# Nanobody substitutions against a Kineococcus SnoaL-like protein

The site on the SnoaL-like protein from Kineococcus posed a mixed chemical problem: nonpolar side chains and helical glycines lay beside an exposed strand edge and charges of both signs. A binder had to cover the nonpolar surface while accommodating its polar neighbours. All structures and binding outcomes described here were predicted computationally, not measured.

Target sequence: MTTVREHAEQYFRGWNGQDAEGLRTLFDPGVTFRGPMGVAHGPDECVAGLLGMRRGFLDEVVVERLLVEDEEAITWFTMRTRIEGLDPFPVANRLHVGPRGIDRIRVVFDPRDLLAALAG

Starting nanobody: EVQLLESGGGLVQAGDSLRLSCAASGRTFRRYSMGWFRQAPGKEREFVAAISALSGDTYYADSVKGRFTISRDNAKNTVYLQMNSLKPEDTAIYYCAARRRGRFFGILRQEGYDYWGQGTQVTVSS

Predicted structure:
Amino acid sequence: MTTVREHAEQYFRGWNGQDAEGLRTLFDPGVTFRGPMGVAHGPDECVAGLLGMRRGFLDEVVVERLLVEDEEAITWFTMRTRIEGLDPFPVANRLHVGPRGIDRIRVVFDPRDLLAALAG
Amino acid sequence: EVQLLESGGGLVQAGDSLRLSCAASGRTFRRYSMGWFRQAPGKEREFVAAISALSGDTYYADSVKGRFTISRDNAKNTVYLQMNSLKPEDTAIYYCAARRRGRFFGILRQEGYDYWGQGTQVTVSS
Repeated sequence: MTTVREHAEQYFRGWNGQDAEGLRTLFDPGVTFRGPMGVAHGPDECVAGLLGMRRGFLDEVVVERLLVEDEEAITWFTMRTRIEGLDPFPVANRLHVGPRGIDRIRVVFDPRDLLAALAG
Repeated sequence: EVQLLESGGGLVQAGDSLRLSCAASGRTFRRYSMGWFRQAPGKEREFVAAISALSGDTYYADSVKGRFTISRDNAKNTVYLQMNSLKPEDTAIYYCAARRRGRFFGILRQEGYDYWGQGTQVTVSS
């Protein structure tokens, strides 16, 4: 049985490593994602978003703290990007893990500098 | 901010190929990710293909993988959908859609797109 902590660790490892199939297997078929970069429903949409960011601008996700309570993991991490002039910035991720895997993902961070850089 | 006009639809036979074009007018085409959606009679609009503005990554619905190819020409402000080995179940109105780059979640969903063309009919006879 994969623990809540193991799900969260595999999520960030899979994202950093661009492991599409590994990420898909972590998600409940009905998983929902919401954050400043958009909304996704189901494993395919979640993987497309995560790997799209990874290929588009994201250099590295550095996990700083991972806290688990009950069925949830809250992870504080730093996004490092390939965008010239954009300093690394902190992000909070909240994962809920149900019987079939991660079924709810909520992300919070200040997107203003990133969105401005991407608008160009 | 961007206006989209599809062309290239028509009536074809099963097994035929067809190339749809979507001409974009307005500013900064390069900053938009582009998608194709379709709606068959009595069905909901469904995702067909998309191409990311930043990464150039392409995405396809399972039903069209290996048969359809999305591409873009930024110099001509145009996105294309090459449709090969057409089947009667591909019959639909095909819509071109655009979304601003930087929004990476929702590229497979119609709700993730801000601008839409009027659509072009593709009919595949058996």

Numbering runs sequentially along each chain and follows no antibody scheme. Residues belong to the binder unless assigned to the target. Each mutant was compared with its parent, the best design up to that point.

## The CDR2 and CDR3 contacts

The first mutant combined Leu54Arg in CDR2 with Gly102Asn in CDR3. Leu54 had rested on target Gly56, while Gly102 grazed target Met37, Leu115 and Leu118. The pair was computed to bind far more weakly. No reliable pose emerged, but both substitutions plausibly brought polar groups against nonpolar surface.

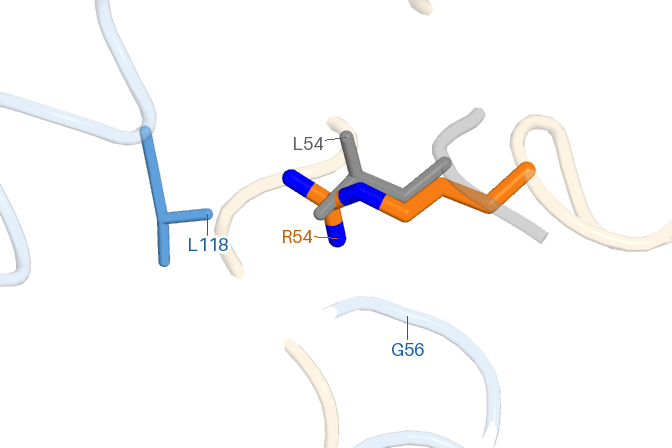
Leu54Arg near target Gly56 and Leu118, with the old side chain gray, the new one orange and target residues blue. Throughout, dashed lines are the polar contacts of just the one model drawn; only those that persist from model to model count as bonds in the text.

Ile107Val and Arg109Leu altered CDR3, where Ile107 had brushed target Ala48, and Arg109 had lain against target His41 and formed a salt bridge with target Glu45. With both in place, predicted binding was weaker than the parent's. The pose was uncertain, although leucine's inability to form that bridge offered a likely reason.

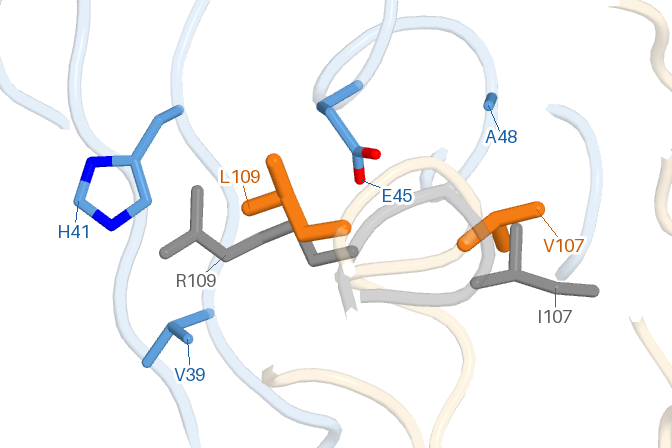
Arg109Leu and Ile107Val near target Val39, His41, Glu45 and Ala48.

Asp57Phe replaced the CDR2 salt-bridge partner of target Arg55, and Gly102Arg replaced the glycine beside target Leu115 and Leu118. Together they appeared to impair modelled binding severely. The complex could not be placed reliably; losing an ion pair or putting charge beside leucines could each have been costly.

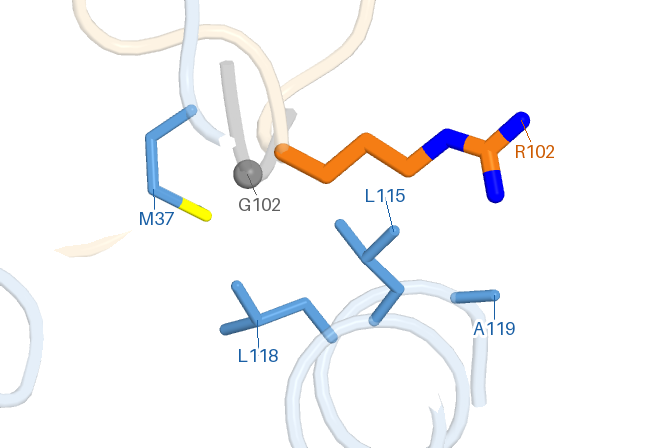
Gly102Arg near target Met37, Leu115, Leu118 and Ala119.

## The C-terminal helix and the central patch

Tyr59Ile changed the CDR2 residue resting on target Ala48, and Gly102Tyr changed the same lightly contacting glycine. The calculation gave tighter binding, and this mutant became the parent. Tyr102 covered target Leu115, Leu118 and Ala119, whereas Ile59 hardly reached target Ala48. An aromatic ring probably suited the leucines better than asparagine or arginine, though its contribution was not isolated.

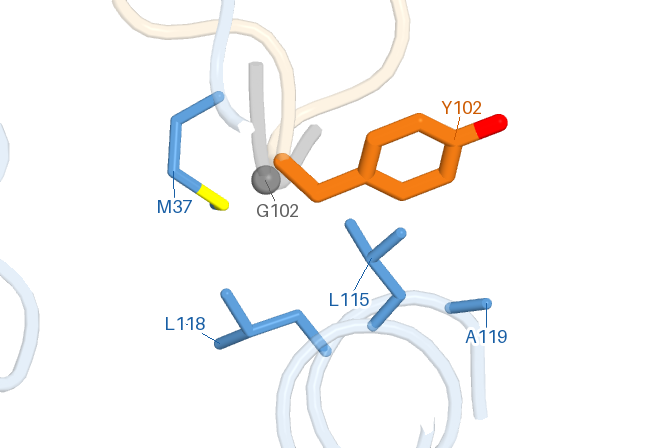
Gly102Tyr beside target Met37, Leu115, Leu118 and Ala119.

Ile59Tyr reversed the substitution near target Ala48 and accompanied Phe104Leu in CDR3. Phe104 had contacted target Met37, Gly52, Met53, Phe57 and Leu118. With this pair in place, predicted binding was stronger, and both were carried forward. Tyr59 again covered target Ala48, while Leu104 retained target Met37, Met53 and Phe57 and made a backbone hydrogen bond to target Met37. Either the restored ring or the adjusted fit could have helped.

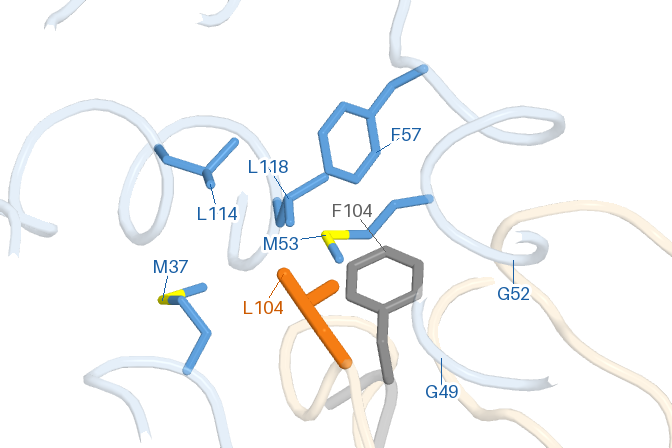
Phe104Leu among target Met37, Gly49, Gly52, Met53, Phe57 and Leu118.

Arg99Ile and Arg101Lys followed in CDR3. Arg99 had no persistent target contact, while Arg101 lay against target Leu118 and hydrogen-bonded to its backbone. The pair appeared to leave modelled binding about the same, and the parent was kept. Ile99 made no steady contact and Lys101 only grazed target Leu118, suggesting that the hydrogen bond was dispensable.

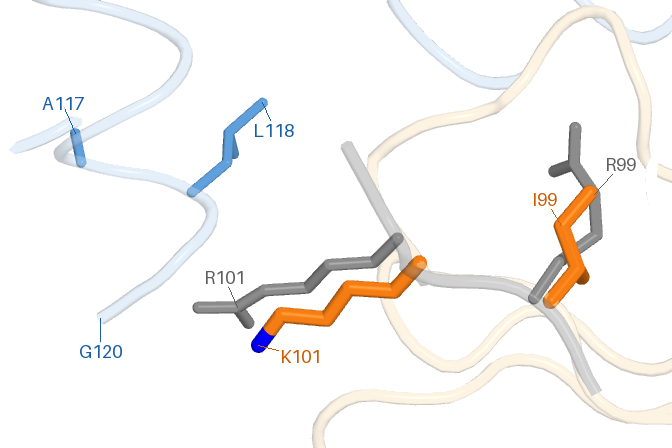
Arg101Lys and Arg99Ile, shown with target Ala117, Leu118 and Gly120.

## The rim of the site

Leu54Ile was paired with Arg103Glu in CDR3. In this parent, Leu54 contacted target Phe57 and Arg103 skimmed target Met37. Computed binding was much weaker. Ile54 touched target Gly56 and Phe57, and Glu103 still skimmed target Met37, so the contacts did not explain the decline.

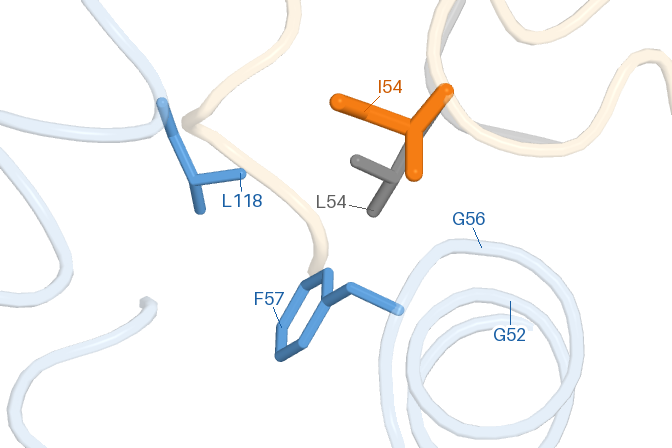
Leu54Ile near target Gly52, Gly56, Phe57 and Leu118.

Ser55Gly removed a CDR2 side chain lying against target Arg55, while Arg101Lys again replaced the hydrogen-bond donor to target Leu118. With these in place, predicted binding was far weaker, and no dependable pose was found. Because Lys101 had been tolerated alongside Ile99, suspicion fell on Gly55, which may have lost contact and loosened the loop.

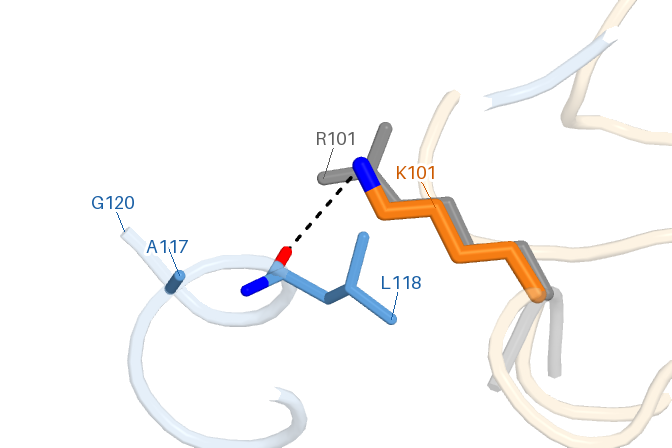
Arg101Lys near target Ala117, Leu118 and Gly120.

Tyr59Trp and Leu108Trp enlarged the residues on target Ala48 and on target Asp44 and Glu45, respectively, the latter in CDR3. They appeared to impair modelled binding greatly. Trp59 retained target Ala48, and Trp108 also reached it and hydrogen-bonded to target Glu45, but Leu104 lost its backbone bond to target Met37. Two bulky rings may have crowded this helix face despite the added contacts.

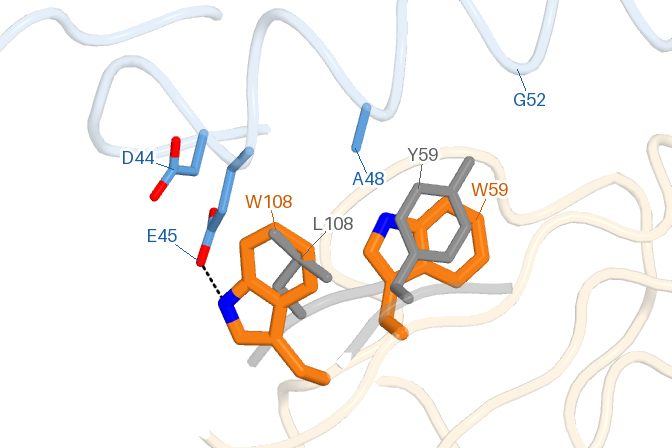
Leu108Trp and Tyr59Trp against target Asp44, Glu45, Ala48 and Gly52.

## The CDR3 loop and its flanks

Leu54Ile, Arg99Ile, Arg101Lys and Leu104Phe were introduced together. Leu54 had touched target Phe57, Arg99 nothing steadily, Arg101 target Leu118, and Leu104 target Met37, Met53 and Phe57. The combination was computed to bind more tightly and became the parent. Ile54 contacted target Gly56 and Leu118, and Lys101 hydrogen-bonded to the backbone of target Leu118. Phe104 extended over target Gly49 and Gly52, while Phe105 gained backbone bonds to target Met37 and Val39. Helical glycines leave room for a flat ring, which may have helped, but leucine had also served here and no single substitution could be credited.

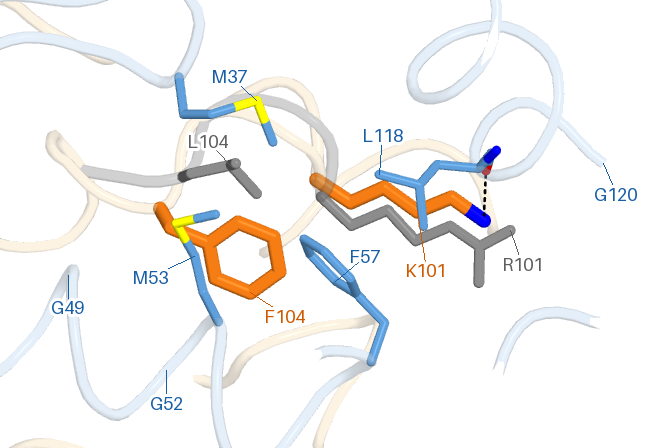
Leu104Phe and Arg101Lys with target Met37, Gly49, Gly52, Met53, Phe57 and Leu118.

Arg103Asp replaced a residue grazing target Met37 and Gly38, and Leu108Arg one resting on target Glu45 and Ala48. With both in place, predicted binding was much weaker. Arg108 lay against target Asp44 and Glu45 without forming a salt bridge, and Phe104 and Phe105 lost their backbone bonds to the target. Arginine may have surrendered nonpolar packing without an electrostatic return.

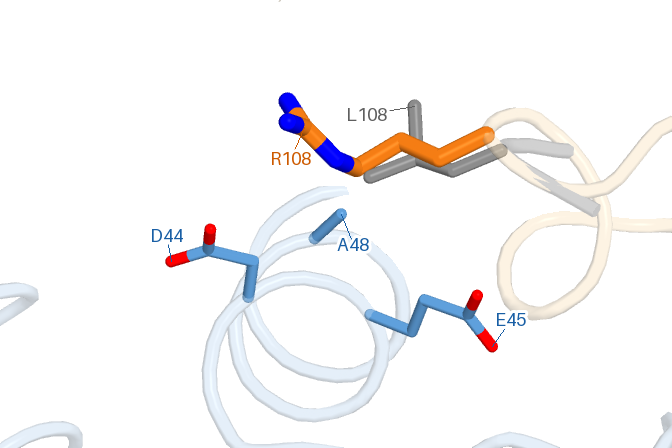
Leu108Arg beside target Asp44, Glu45 and Ala48.

The same Arg103Asp was then combined with Arg30Lys, at a CDR1 position without steady target contact. The pair appeared to have little effect on modelled binding and was not retained. Neither new residue engaged the target steadily; the backbone bonds to target Met37 were again lost, while Arg109 gained a hydrogen bond to the backbone of target Val39. This tolerance pointed to Arg108 as the likelier liability in the preceding mutant.

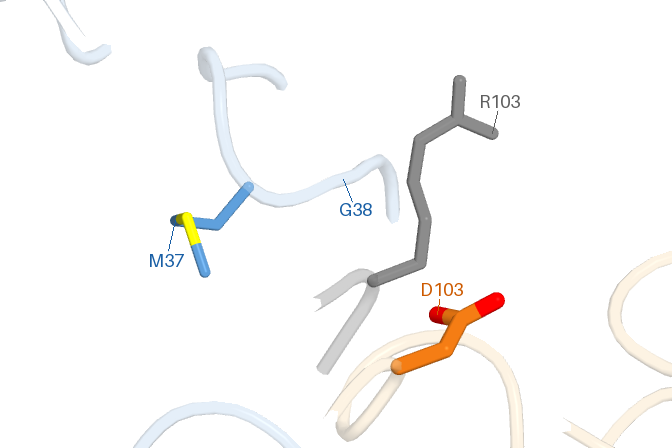
Arg103Asp near target Met37 and Gly38.

Tyr59Asp removed the ring on target Ala48, and Arg103Lys conserved the charge near target Met37 and Gly38. The calculation gave far weaker binding. Lys103 only brushed target Met37, Asp59 made no lasting contact, and Leu108 also lost target Ala48. Exchanging nonpolar cover for a carboxylate near an acidic helix was the more plausible cause.

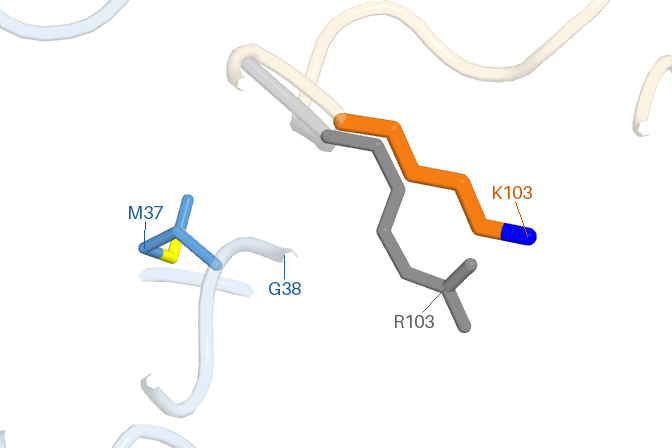
Arg103Lys near target Met37 and Gly38.

The reversions Ile54Leu, Ile99Arg and Lys101Arg accompanied Arg103Asn. Ile54 had touched target Gly56 and Leu118, Ile99 nothing steadily, and Lys101 the backbone of target Leu118, while Arg103 skimmed target Met37 and Gly38. With all four in place, predicted binding was far weaker. The new residues kept similar contacts, except that Leu54 missed target Leu118. Phe104 and Phe105 lost their backbone bonds, perhaps reflecting a shifted loop, but the cause remained unresolved.

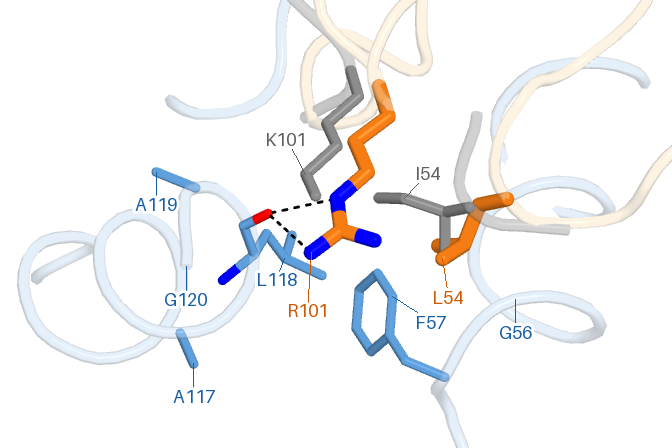
Ile54Leu and Lys101Arg near target Gly56, Phe57, Leu118 and Ala119.

Arg103Glu, at that lightly contacting position, was paired with Glu111Gly, at a CDR3 position lacking steady target contact. The pair appeared to improve modelled binding and was carried forward. Glu103 only grazed target Met37 and Gly111 made no steady contact. Tyr102 regained target Leu118 and Arg109 bonded to the backbone of target Val39, while Lys101 and Phe104 lost their hydrogen bonds to the target. Since Glu103 had also occurred in a much poorer mutant, an indirect, context-dependent effect on the loop seemed likely.

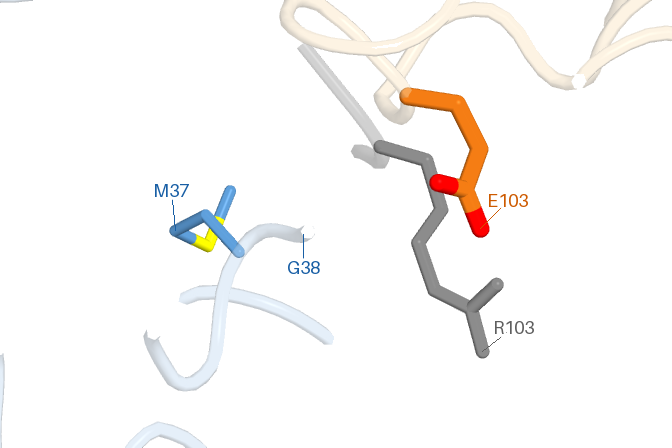
Arg103Glu near target Met37 and Gly38.

Arg30Tyr, Tyr59His, Phe104Tyr and Phe105Ile were made together. Arg30 had no steady contact, Tyr59 covered target Ala48, and Phe104 spanned target Met37, Gly49, Gly52, Met53 and Phe57. Phe105 sat among target Phe33, Met37, Ala40, Gly49, Leu50 and Met53. Computed binding was much weaker, with no trustworthy pose. Adding a hydroxyl at 104 and removing the ring at 105 may have disrupted the nonpolar core, although neither was tested alone.

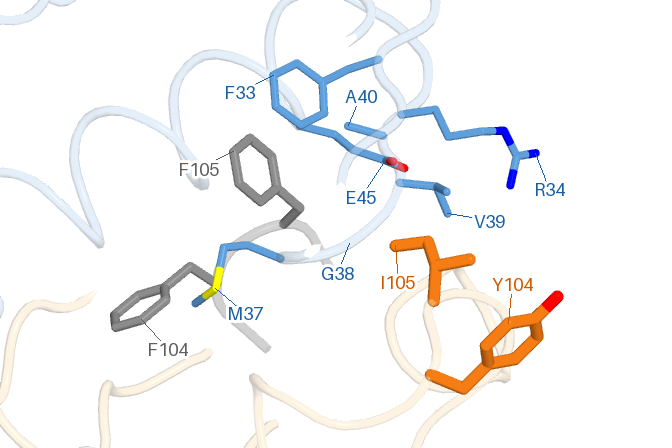
Phe105Ile and Phe104Tyr, overlaid on the parent's pose, with target Phe33, Met37, Gly38, Val39 and Ala40.

## The complex as a whole

The best design was the Arg103Glu and Glu111Gly mutant, which also carried Leu54Ile, Arg99Ile, Arg101Lys and Gly102Tyr. It was predicted to bind far better than the starting nanobody, with a confidently modelled interface.

Final sequence: EVQLLESGGGLVQAGDSLRLSCAASGRTFRRYSMGWFRQAPGKEREFVAAISAISGDTYYADSVKGRFTISRDNAKNTVYLQMNSLKPEDTAIYYCAAIRKYEFFGILRQGGYDYWGQGTQVTVSS

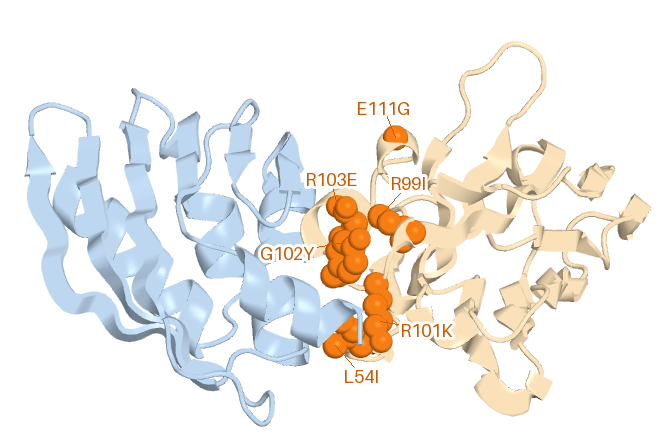
The final complex, with the target pale blue, the binder pale orange and side chains differing from the start as orange spheres.

The predictions favored a nonpolar CDR3 centre: Phe105 against target Phe33, Leu50 and Met53, phenylalanine or, depending on context, leucine at 104, and Tyr102 over target Leu115 and Leu118. Around it, they favored an aliphatic residue at 54, Ser55 against target Arg55, and Tyr59 and Leu108 over target Ala48. Salt bridges from Asp57 to target Arg55 and from Arg109 to target Glu45 flanked this surface, while position 103 showed no consistent charge preference.

Because substitutions were always combined, individual preferences remained inferences. On that basis, the predictions argued against removing either salt bridge, placing charge at 54, 59 or 108, using asparagine or arginine at 102, or crowding 59 and 108 with tryptophans.